Interviewer: What surface does the binder cover on its target, a DUF86 domain-containing protein from Methanobacterium? These are the sequences.

Target: MTSNIFLDHILQSIDLIEDYTKDITKEEFLSTGFIHEPVIRRVKIIGESVKNMPCDFKDKYPEIPWETIANVRDVLESGDCDLDVVWETVKDEIPVLKTEILKINEVKITY

Starting 75-residue minibinder: KKEKIEKLLEKLSKLVSVLIKILKDKDGDPKSKAKILIDNGLVKEVPPGRADKYIRPLKLYIKETIDQIKEVLSQ

Structure prediction before any mutation:
Amino acid sequence: MTSNIFLDHILQSIDLIEDYTKDITKEEFLSTGFIHEPVIRRVKIIGESVKNMPCDFKDKYPEIPWETIANVRDVLESGDCDLDVVWETVKDEIPVLKTEILKINEVKITY
Amino acid sequence: KKEKIEKLLEKLSKLVSVLIKILKDKDGDPKSKAKILIDNGLVKEVPPGRADKYIRPLKLYIKETIDQIKEVLSQ
């Protein structure tokens, strides 16, 4: 557990997203509510955590695309959730975010 | 808050009932598990041989639903 609760929420959500989608095909993800619904919830938590994170902390790590991550939540909130966008986020964006978050010194020590 | 708890309990009850049916299934084979998942409305279709891939996510969703209930009750 880090001293930054928002980082803890992001990492926990990433771990669960990976856990739900391990060995799951795109078609299974799209068609299975008890898989994609909790994944959507966790992506929204990630975006919310980024929005609530203090700006002075985010300014220390400008290499992390904080605004892009926060905007994913807004897209998912805007109405009918596009499950293809969620799947792309899971497969393409979440691993990159995990890699960047793990570079944060506090996270490397405690994760 | 009361309505939120009731909705979560209804979801939990449904998910647990389906897991129990799968665990009590005498044959325990993928086709029988697939039928249980489909008949109870949790999946639209299950590709051949894939039913076991749904059990772990189902258990995770149950655990998370329990955690959500605990969170609401602690407020």

Designer: A mostly helical patch. The target's Tyr20, Phe34, Ile35 and Pro38 offer a largely nonpolar middle, with acidic Asp19, Asp23 and Glu28 to one side and basic Arg41 and Arg42 to the other. The binder covers it with its third helix and the preceding loop. All structures and binding effects here are inferred by computation, not observed.

Interviewer: In the opening round, do Leu42Ile and Glu64Tyr give the target a stronger partner?

Designer: No, a weaker one is predicted, so the starting design remains the current lead. In the binder's loop, Ile42 still meets the target's Phe34. On the third helix, Tyr64 rests against the target's Pro38 and Arg41 but gives up glutamate's hydrogen bond to Tyr20 and salt bridges to both arginines. Losing that charge may hurt, though either edit could be responsible.

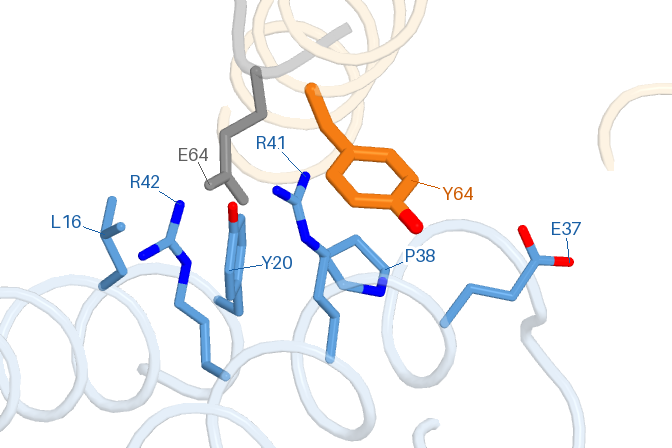
Glu64Tyr near the target's Tyr20, Arg41 and Arg42, with the old side chain gray, the new one orange and target residues blue. Dashes in these pictures mark polar contacts in a single prediction; the description keeps to bonds found in a majority of the models.

Interviewer: Any binding benefit from Lys44Arg with Leu58Asn?

Designer: None. They are a large predicted liability, and the variant cannot be placed reliably on the target. Lys44, in the loop, only grazes the target's Ser31, while Leu58, on the third helix, lies against its Phe34. Polar asparagine may suit that ring poorly, but the edits aren't separated.

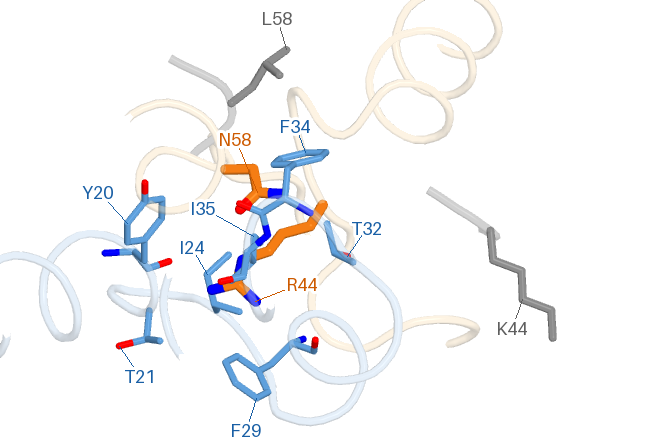
Lys44Arg and Leu58Asn laid onto the earlier pose, with the target's Thr32, Phe34 and Ile35.

Interviewer: Would the Lys33Asp variant be a stronger or a weaker candidate?

Designer: Neither; it is modelled as equivalent. This position on the binder's second helix makes no lasting target contact with either charge, which probably explains the indifference.

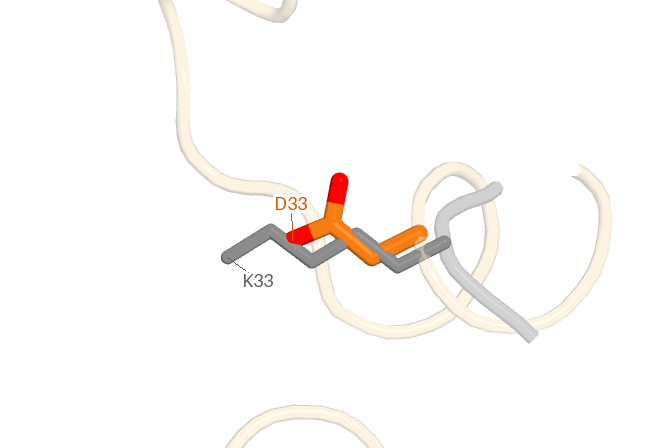
Lys33Asp, with no target residue close enough to draw.

Interviewer: Does Gln68Glu make a stronger partner than the current lead?

Designer: No, an equivalent one is expected. Gln68, on the third helix, leans on the target's Arg41. Glutamate could in principle pair with that positive charge, but here it only brushes the arginine.

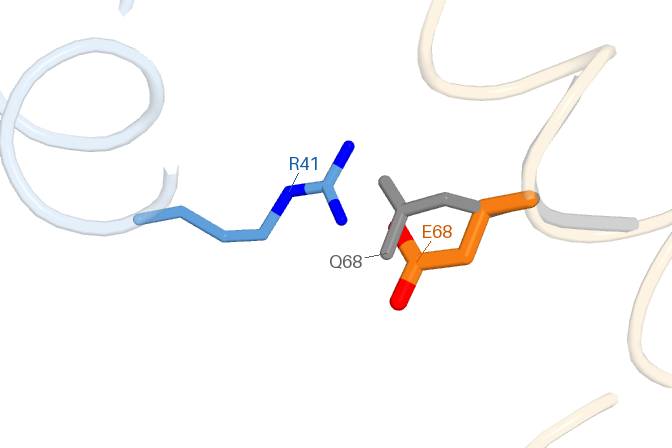
Gln68Glu beside the target's Arg41.

Interviewer: Is anything gained from Tyr61Ala?

Designer: No predicted benefit, no harm. That is surprising, because this third-helix tyrosine covers the target's Phe34 and Pro38 and hydrogen-bonds to Glu37, whereas alanine hardly reaches the surface. The binder's Leu15 now meets Phe34 and its Tyr54 meets Ile35, perhaps compensating.

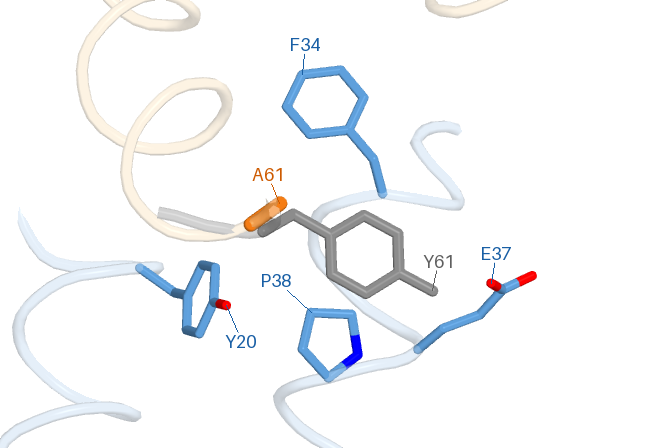
Tyr61Ala with the target's Tyr20, Phe34, Glu37 and Pro38.

Interviewer: Stronger or weaker with Leu58Arg and Leu60Tyr?

Designer: Far weaker, the prediction says, with no dependable binding position. Both leucines are on the third helix, Leu58 against the target's Phe34 and Leu60 against Asp19 and Tyr20. A charge at the first or a bulky ring at the second could spoil the fit.

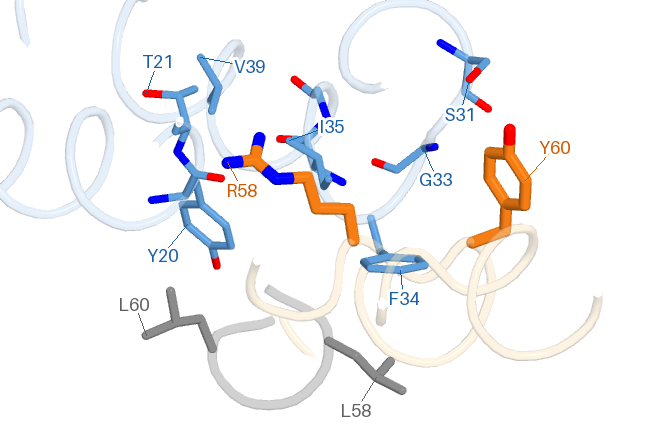
Leu58Arg and Leu60Tyr laid onto the earlier pose, with the target's Tyr20, Phe34 and Ile35.

Interviewer: Do Leu42Ala and Arg50Lys give the target a stronger partner?

Designer: No, a computed equal. Ala42 lets go of the target's Phe34. On the third helix, Lys50 loses arginine's salt bridge to the target's Glu28 and hydrogen bond to the Asp23 backbone. However, the binder shifts, and its Lys11, Lys44 and Lys53 engage the target's Glu37, Ser31 and Glu28 respectively, which may offset the losses.

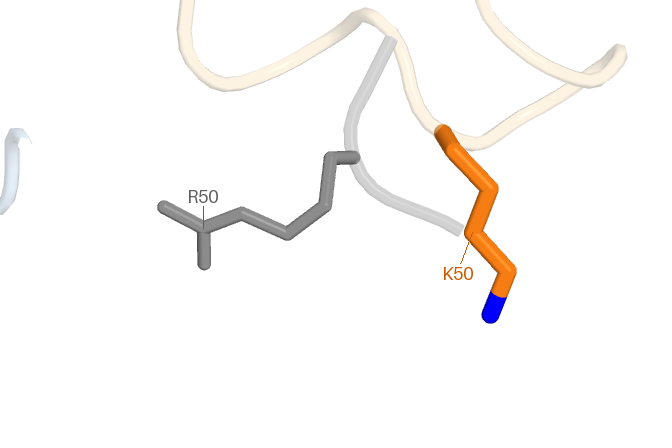
Arg50Lys with the old binder laid onto the new pose and no target residue close enough to draw.

Interviewer: Any benefit from Leu60Val?

Designer: None. It is a large liability in the prediction. Valine still touches the target's Asp19 and Tyr20 and adds Leu16, but the hydrogen bond from the binder's backbone to Tyr20 disappears. Valine is shorter, branches near the backbone and favors helices less than leucine, so it may seat this stretch poorly.

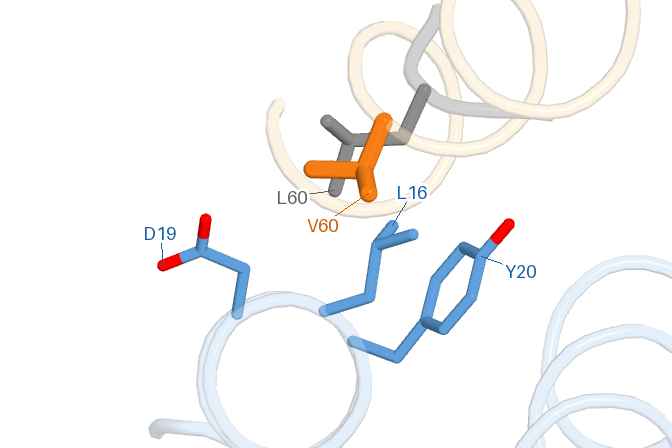
Leu60Val with the target's Leu16, Asp19 and Tyr20.

Interviewer: Would Lys53Ile with Glu64Asp be a stronger or a weaker candidate?

Designer: Neither; the pair is predicted to match the current lead. On the third helix, Ile53 settles against the target's Ile24 and Glu28, where lysine made only glancing contacts. The shorter Asp64 loses the target's Leu16 and Tyr20 but keeps both arginine salt bridges. Charge may be what matters most there, or the edits may cancel.

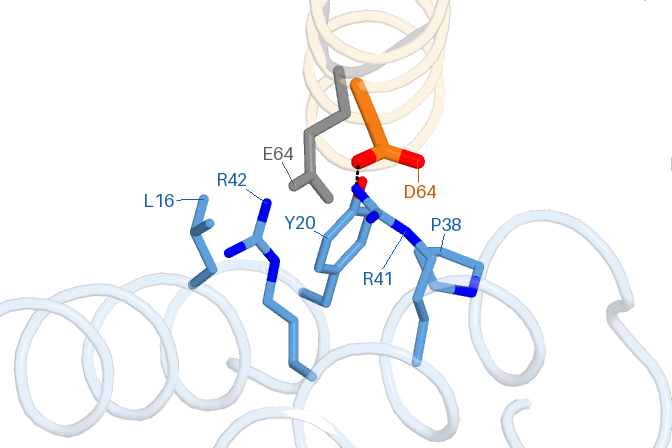
Glu64Asp with the target's Leu16, Tyr20, Arg41 and Arg42.

Interviewer: Do Leu42Phe and Gln68Met make a stronger partner?

Designer: No, a weaker one is expected. Phe42 still lies against the target's Phe34, and Met68 against its Arg41. Additional contacts even appear, including a salt bridge from the binder's Lys11 to the target's Glu37, so the contacts don't explain the decline.

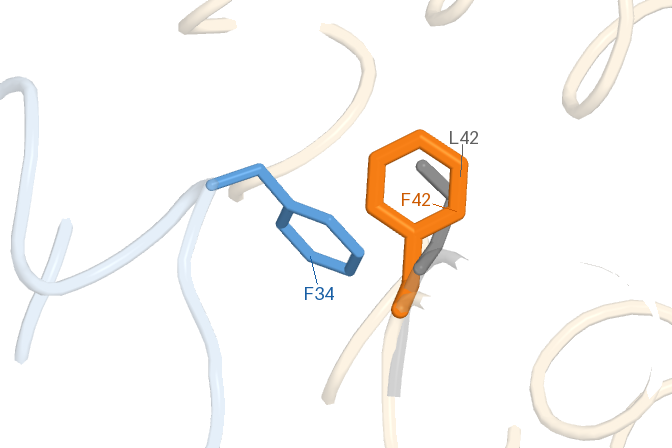
Leu42Phe beside the target's Phe34.

Interviewer: Does binding benefit from Arg56Ile?

Designer: No benefit and no harm, as modelled. Arg56, on the third helix, makes a salt bridge with the target's Asp19 and a hydrogen bond to its backbone. Isoleucine makes neither, suggesting those bonds add little, perhaps because water competes for them.

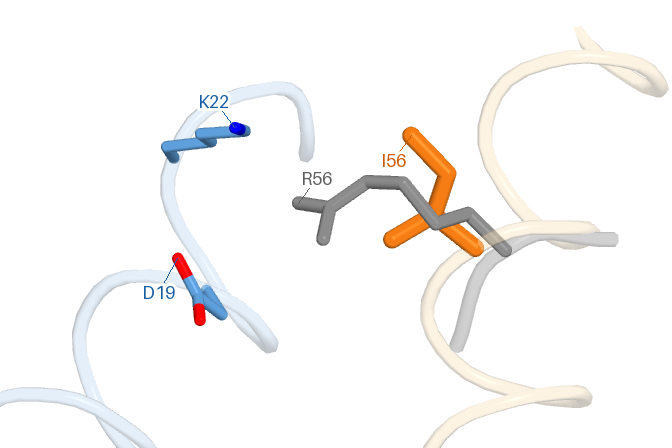
Arg56Ile with the target's Asp19 and Lys22.

Interviewer: Is Glu64Ser a stronger or a weaker candidate?

Designer: Weaker, by prediction. Small, neutral serine only skims the target's Tyr20 and Pro38 and loses both arginine salt bridges. The binder's Glu71 picks up Arg41, apparently without making up for it. Together with the tyrosine and aspartate variants, this points to a preference for an acid at position 64.

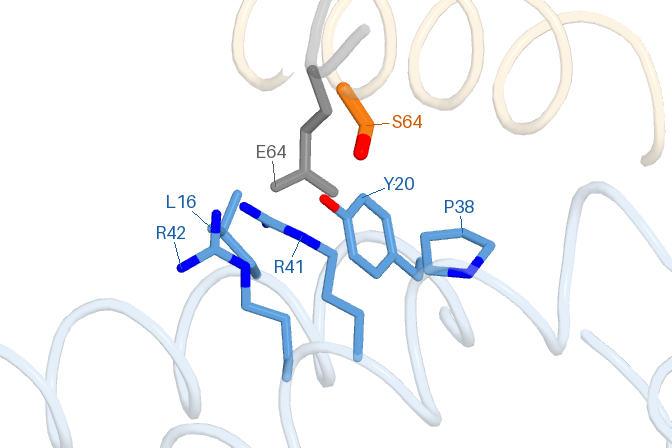
Glu64Ser with the target's Tyr20, Pro38, Arg41 and Arg42.

Interviewer: Does Pro47Asn give the target a stronger partner?

Designer: No, the two are computed to be equivalent. This loop proline scarcely reaches the target's Glu28, and asparagine has no stable contact, while the binder's Arg50 now lies against Glu28. Proline's rigidity seems dispensable here.

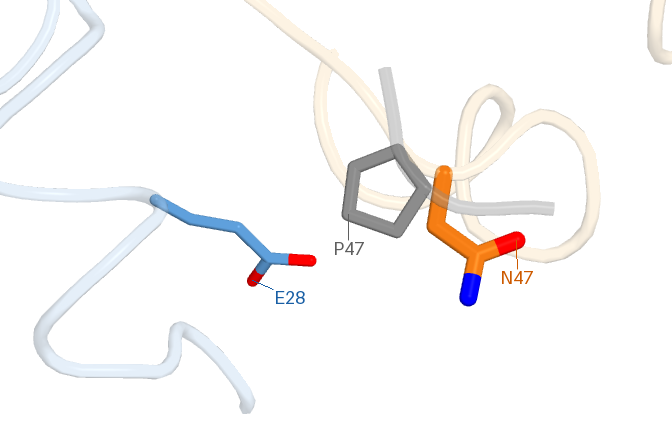
Pro47Asn near the target's Glu28.

Interviewer: Any binding benefit from Lys1Ser?

Designer: Yes, a predicted benefit, and this variant becomes the current lead. Neither residue at the binder's tip holds onto the target. A hydrogen bond appears between the binder's Gln68 and the target's Arg41, but the contacts don't show how this edit would cause that or the gain.

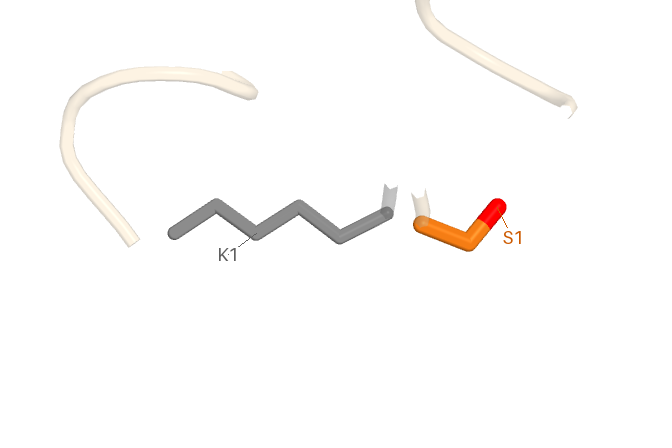
Lys1Ser, with no target residue close enough to draw.

Interviewer: With Ser1 carried forward, would Tyr54Phe be stronger or weaker?

Designer: Neither; it is modelled as level. This third-helix ring keeps the target's Glu28, Thr32 and Phe34 and adds Ile35, while the binder's Gln68 loses its hold on Arg41. The tyrosine hydroxyl appears unnecessary.

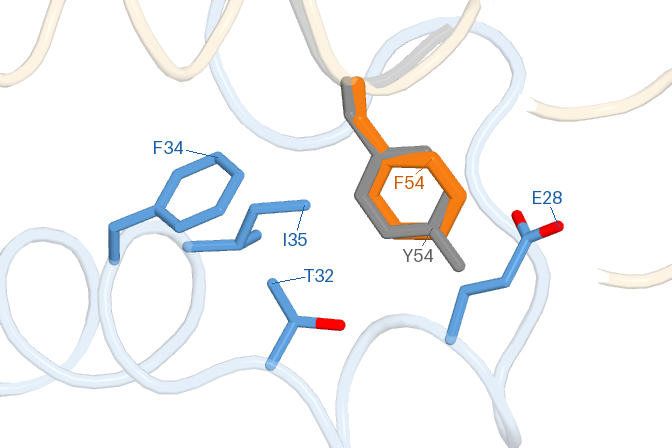
Tyr54Phe with the target's Glu28, Thr32, Phe34 and Ile35.

Interviewer: Do Arg50Lys and Glu71Asp make a stronger partner?

Designer: No, a weaker one is predicted. Lys50 again drops the target's Asp23 and Glu28, although the binder's Lys53 takes over those bonds. Further along the helix, Asp71 loses glutamate's faint contact with the target's Arg41. Lys50 was tolerated alongside Ala42, so I can't assign the decline to it alone.

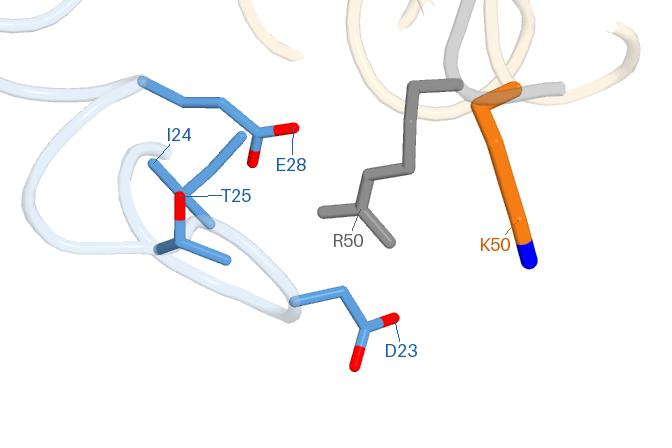
Arg50Lys with the target's Asp23, Ile24 and Glu28.

Interviewer: Is there any benefit from Leu42Ile by itself?

Designer: None. It is a computed liability. Both side chains touch the target's Phe34, so the contacts offer no explanation, though shape may matter. This also means Tyr64 need not account for the whole decline in the opening round.

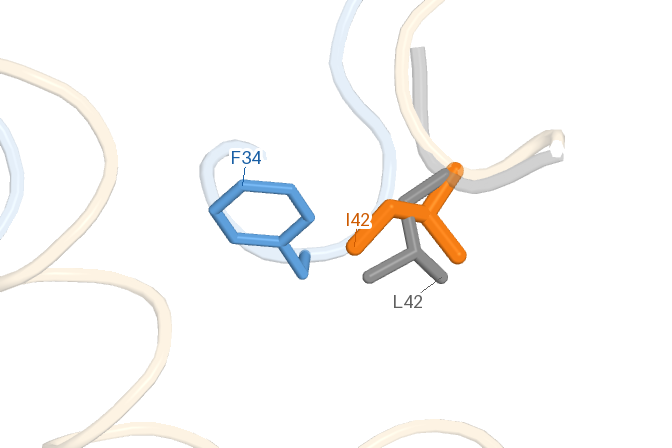
Leu42Ile beside the target's Phe34.

Interviewer: Would Val72Lys be a stronger or a weaker candidate?

Designer: Neither; it is expected to bind about as well. Near the end of the third helix, neither valine nor lysine stays in contact with the target, so the added charge probably has little to act on.

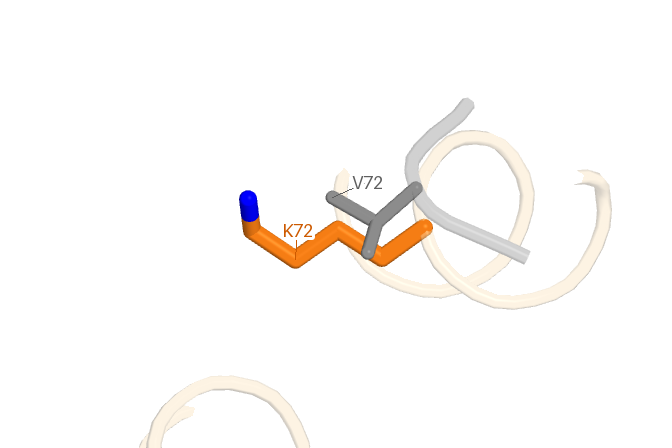
Val72Lys, with no target residue close enough to draw.

Interviewer: Do Arg56Lys and Pro57Asn give the target a stronger partner?

Designer: Yes, a stronger one is predicted, and it becomes the current lead. Lys56 gives up the salt bridge to the target's Asp19. Asn57 keeps proline's contacts with the target's Phe34 and Ile35 and adds a hydrogen bond to the Tyr20 backbone, which proline cannot donate. The binder's Arg50 gains a salt bridge to Asp23, and its Lys53 bonds to the target's Lys22 backbone, although a few contacts elsewhere lapse. Asparagine is a plausible cause, but neither edit is tested alone.

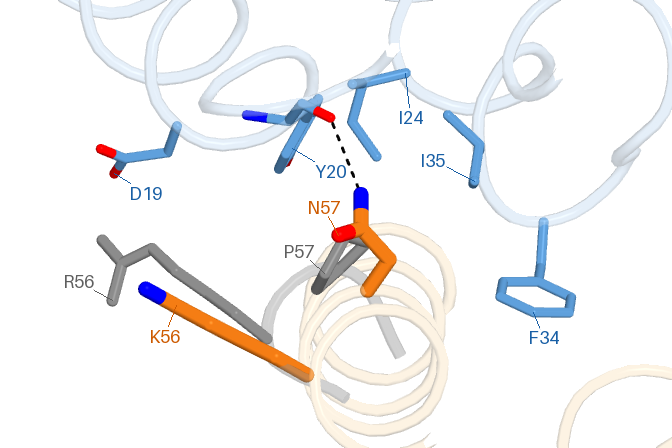
Pro57Asn and Arg56Lys with the target's Asp19, Tyr20, Phe34 and Ile35.

Interviewer: Which design is best overall?

Designer: That one, carrying Lys1Ser, Arg56Lys and Pro57Asn. It is predicted to be a far better binder than the start, with a confidently modelled interface.

Final sequence: SKEKIEKLLEKLSKLVSVLIKILKDKDGDPKSKAKILIDNGLVKEVPPGRADKYIKNLKLYIKETIDQIKEVLSQ

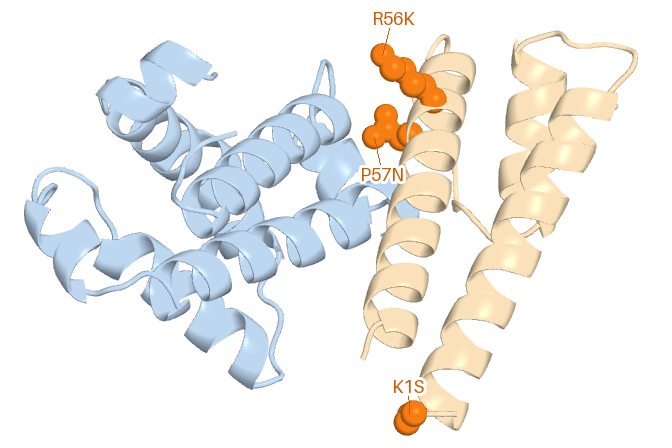
The whole final complex, with the target pale blue, the binder pale orange and side chains that differ from the start as orange spheres.

Interviewer: So what does this target want from a binder?

Designer: The predictions favor a helix with a nonpolar middle and complementary charges on either side. In the middle, they favor the binder's Leu60 against the target's Tyr20, and Leu42, Leu58 and an aromatic ring at position 54 around Phe34. Asn57, arriving with Lys56, adds a bond to the target's backbone within that packing.

The target's Arg41 and Arg42 call for an acid at binder position 64, supported in the final model by Asp67 and Glu71. At the other side, the binder's Arg50 pairs with the target's Asp23 and Glu28, with Lys53 alongside.

The predictions argue against valine at binder position 60, isoleucine at 42 and a neutral residue at 64. Polar or charged residues at 58 and bulky rings at 42 or 60 are also suspect, though they appear only in paired edits. Contacts alone are an uncertain guide: the binder's Tyr61 and Arg56 both look well connected, yet each can be replaced without a predicted cost.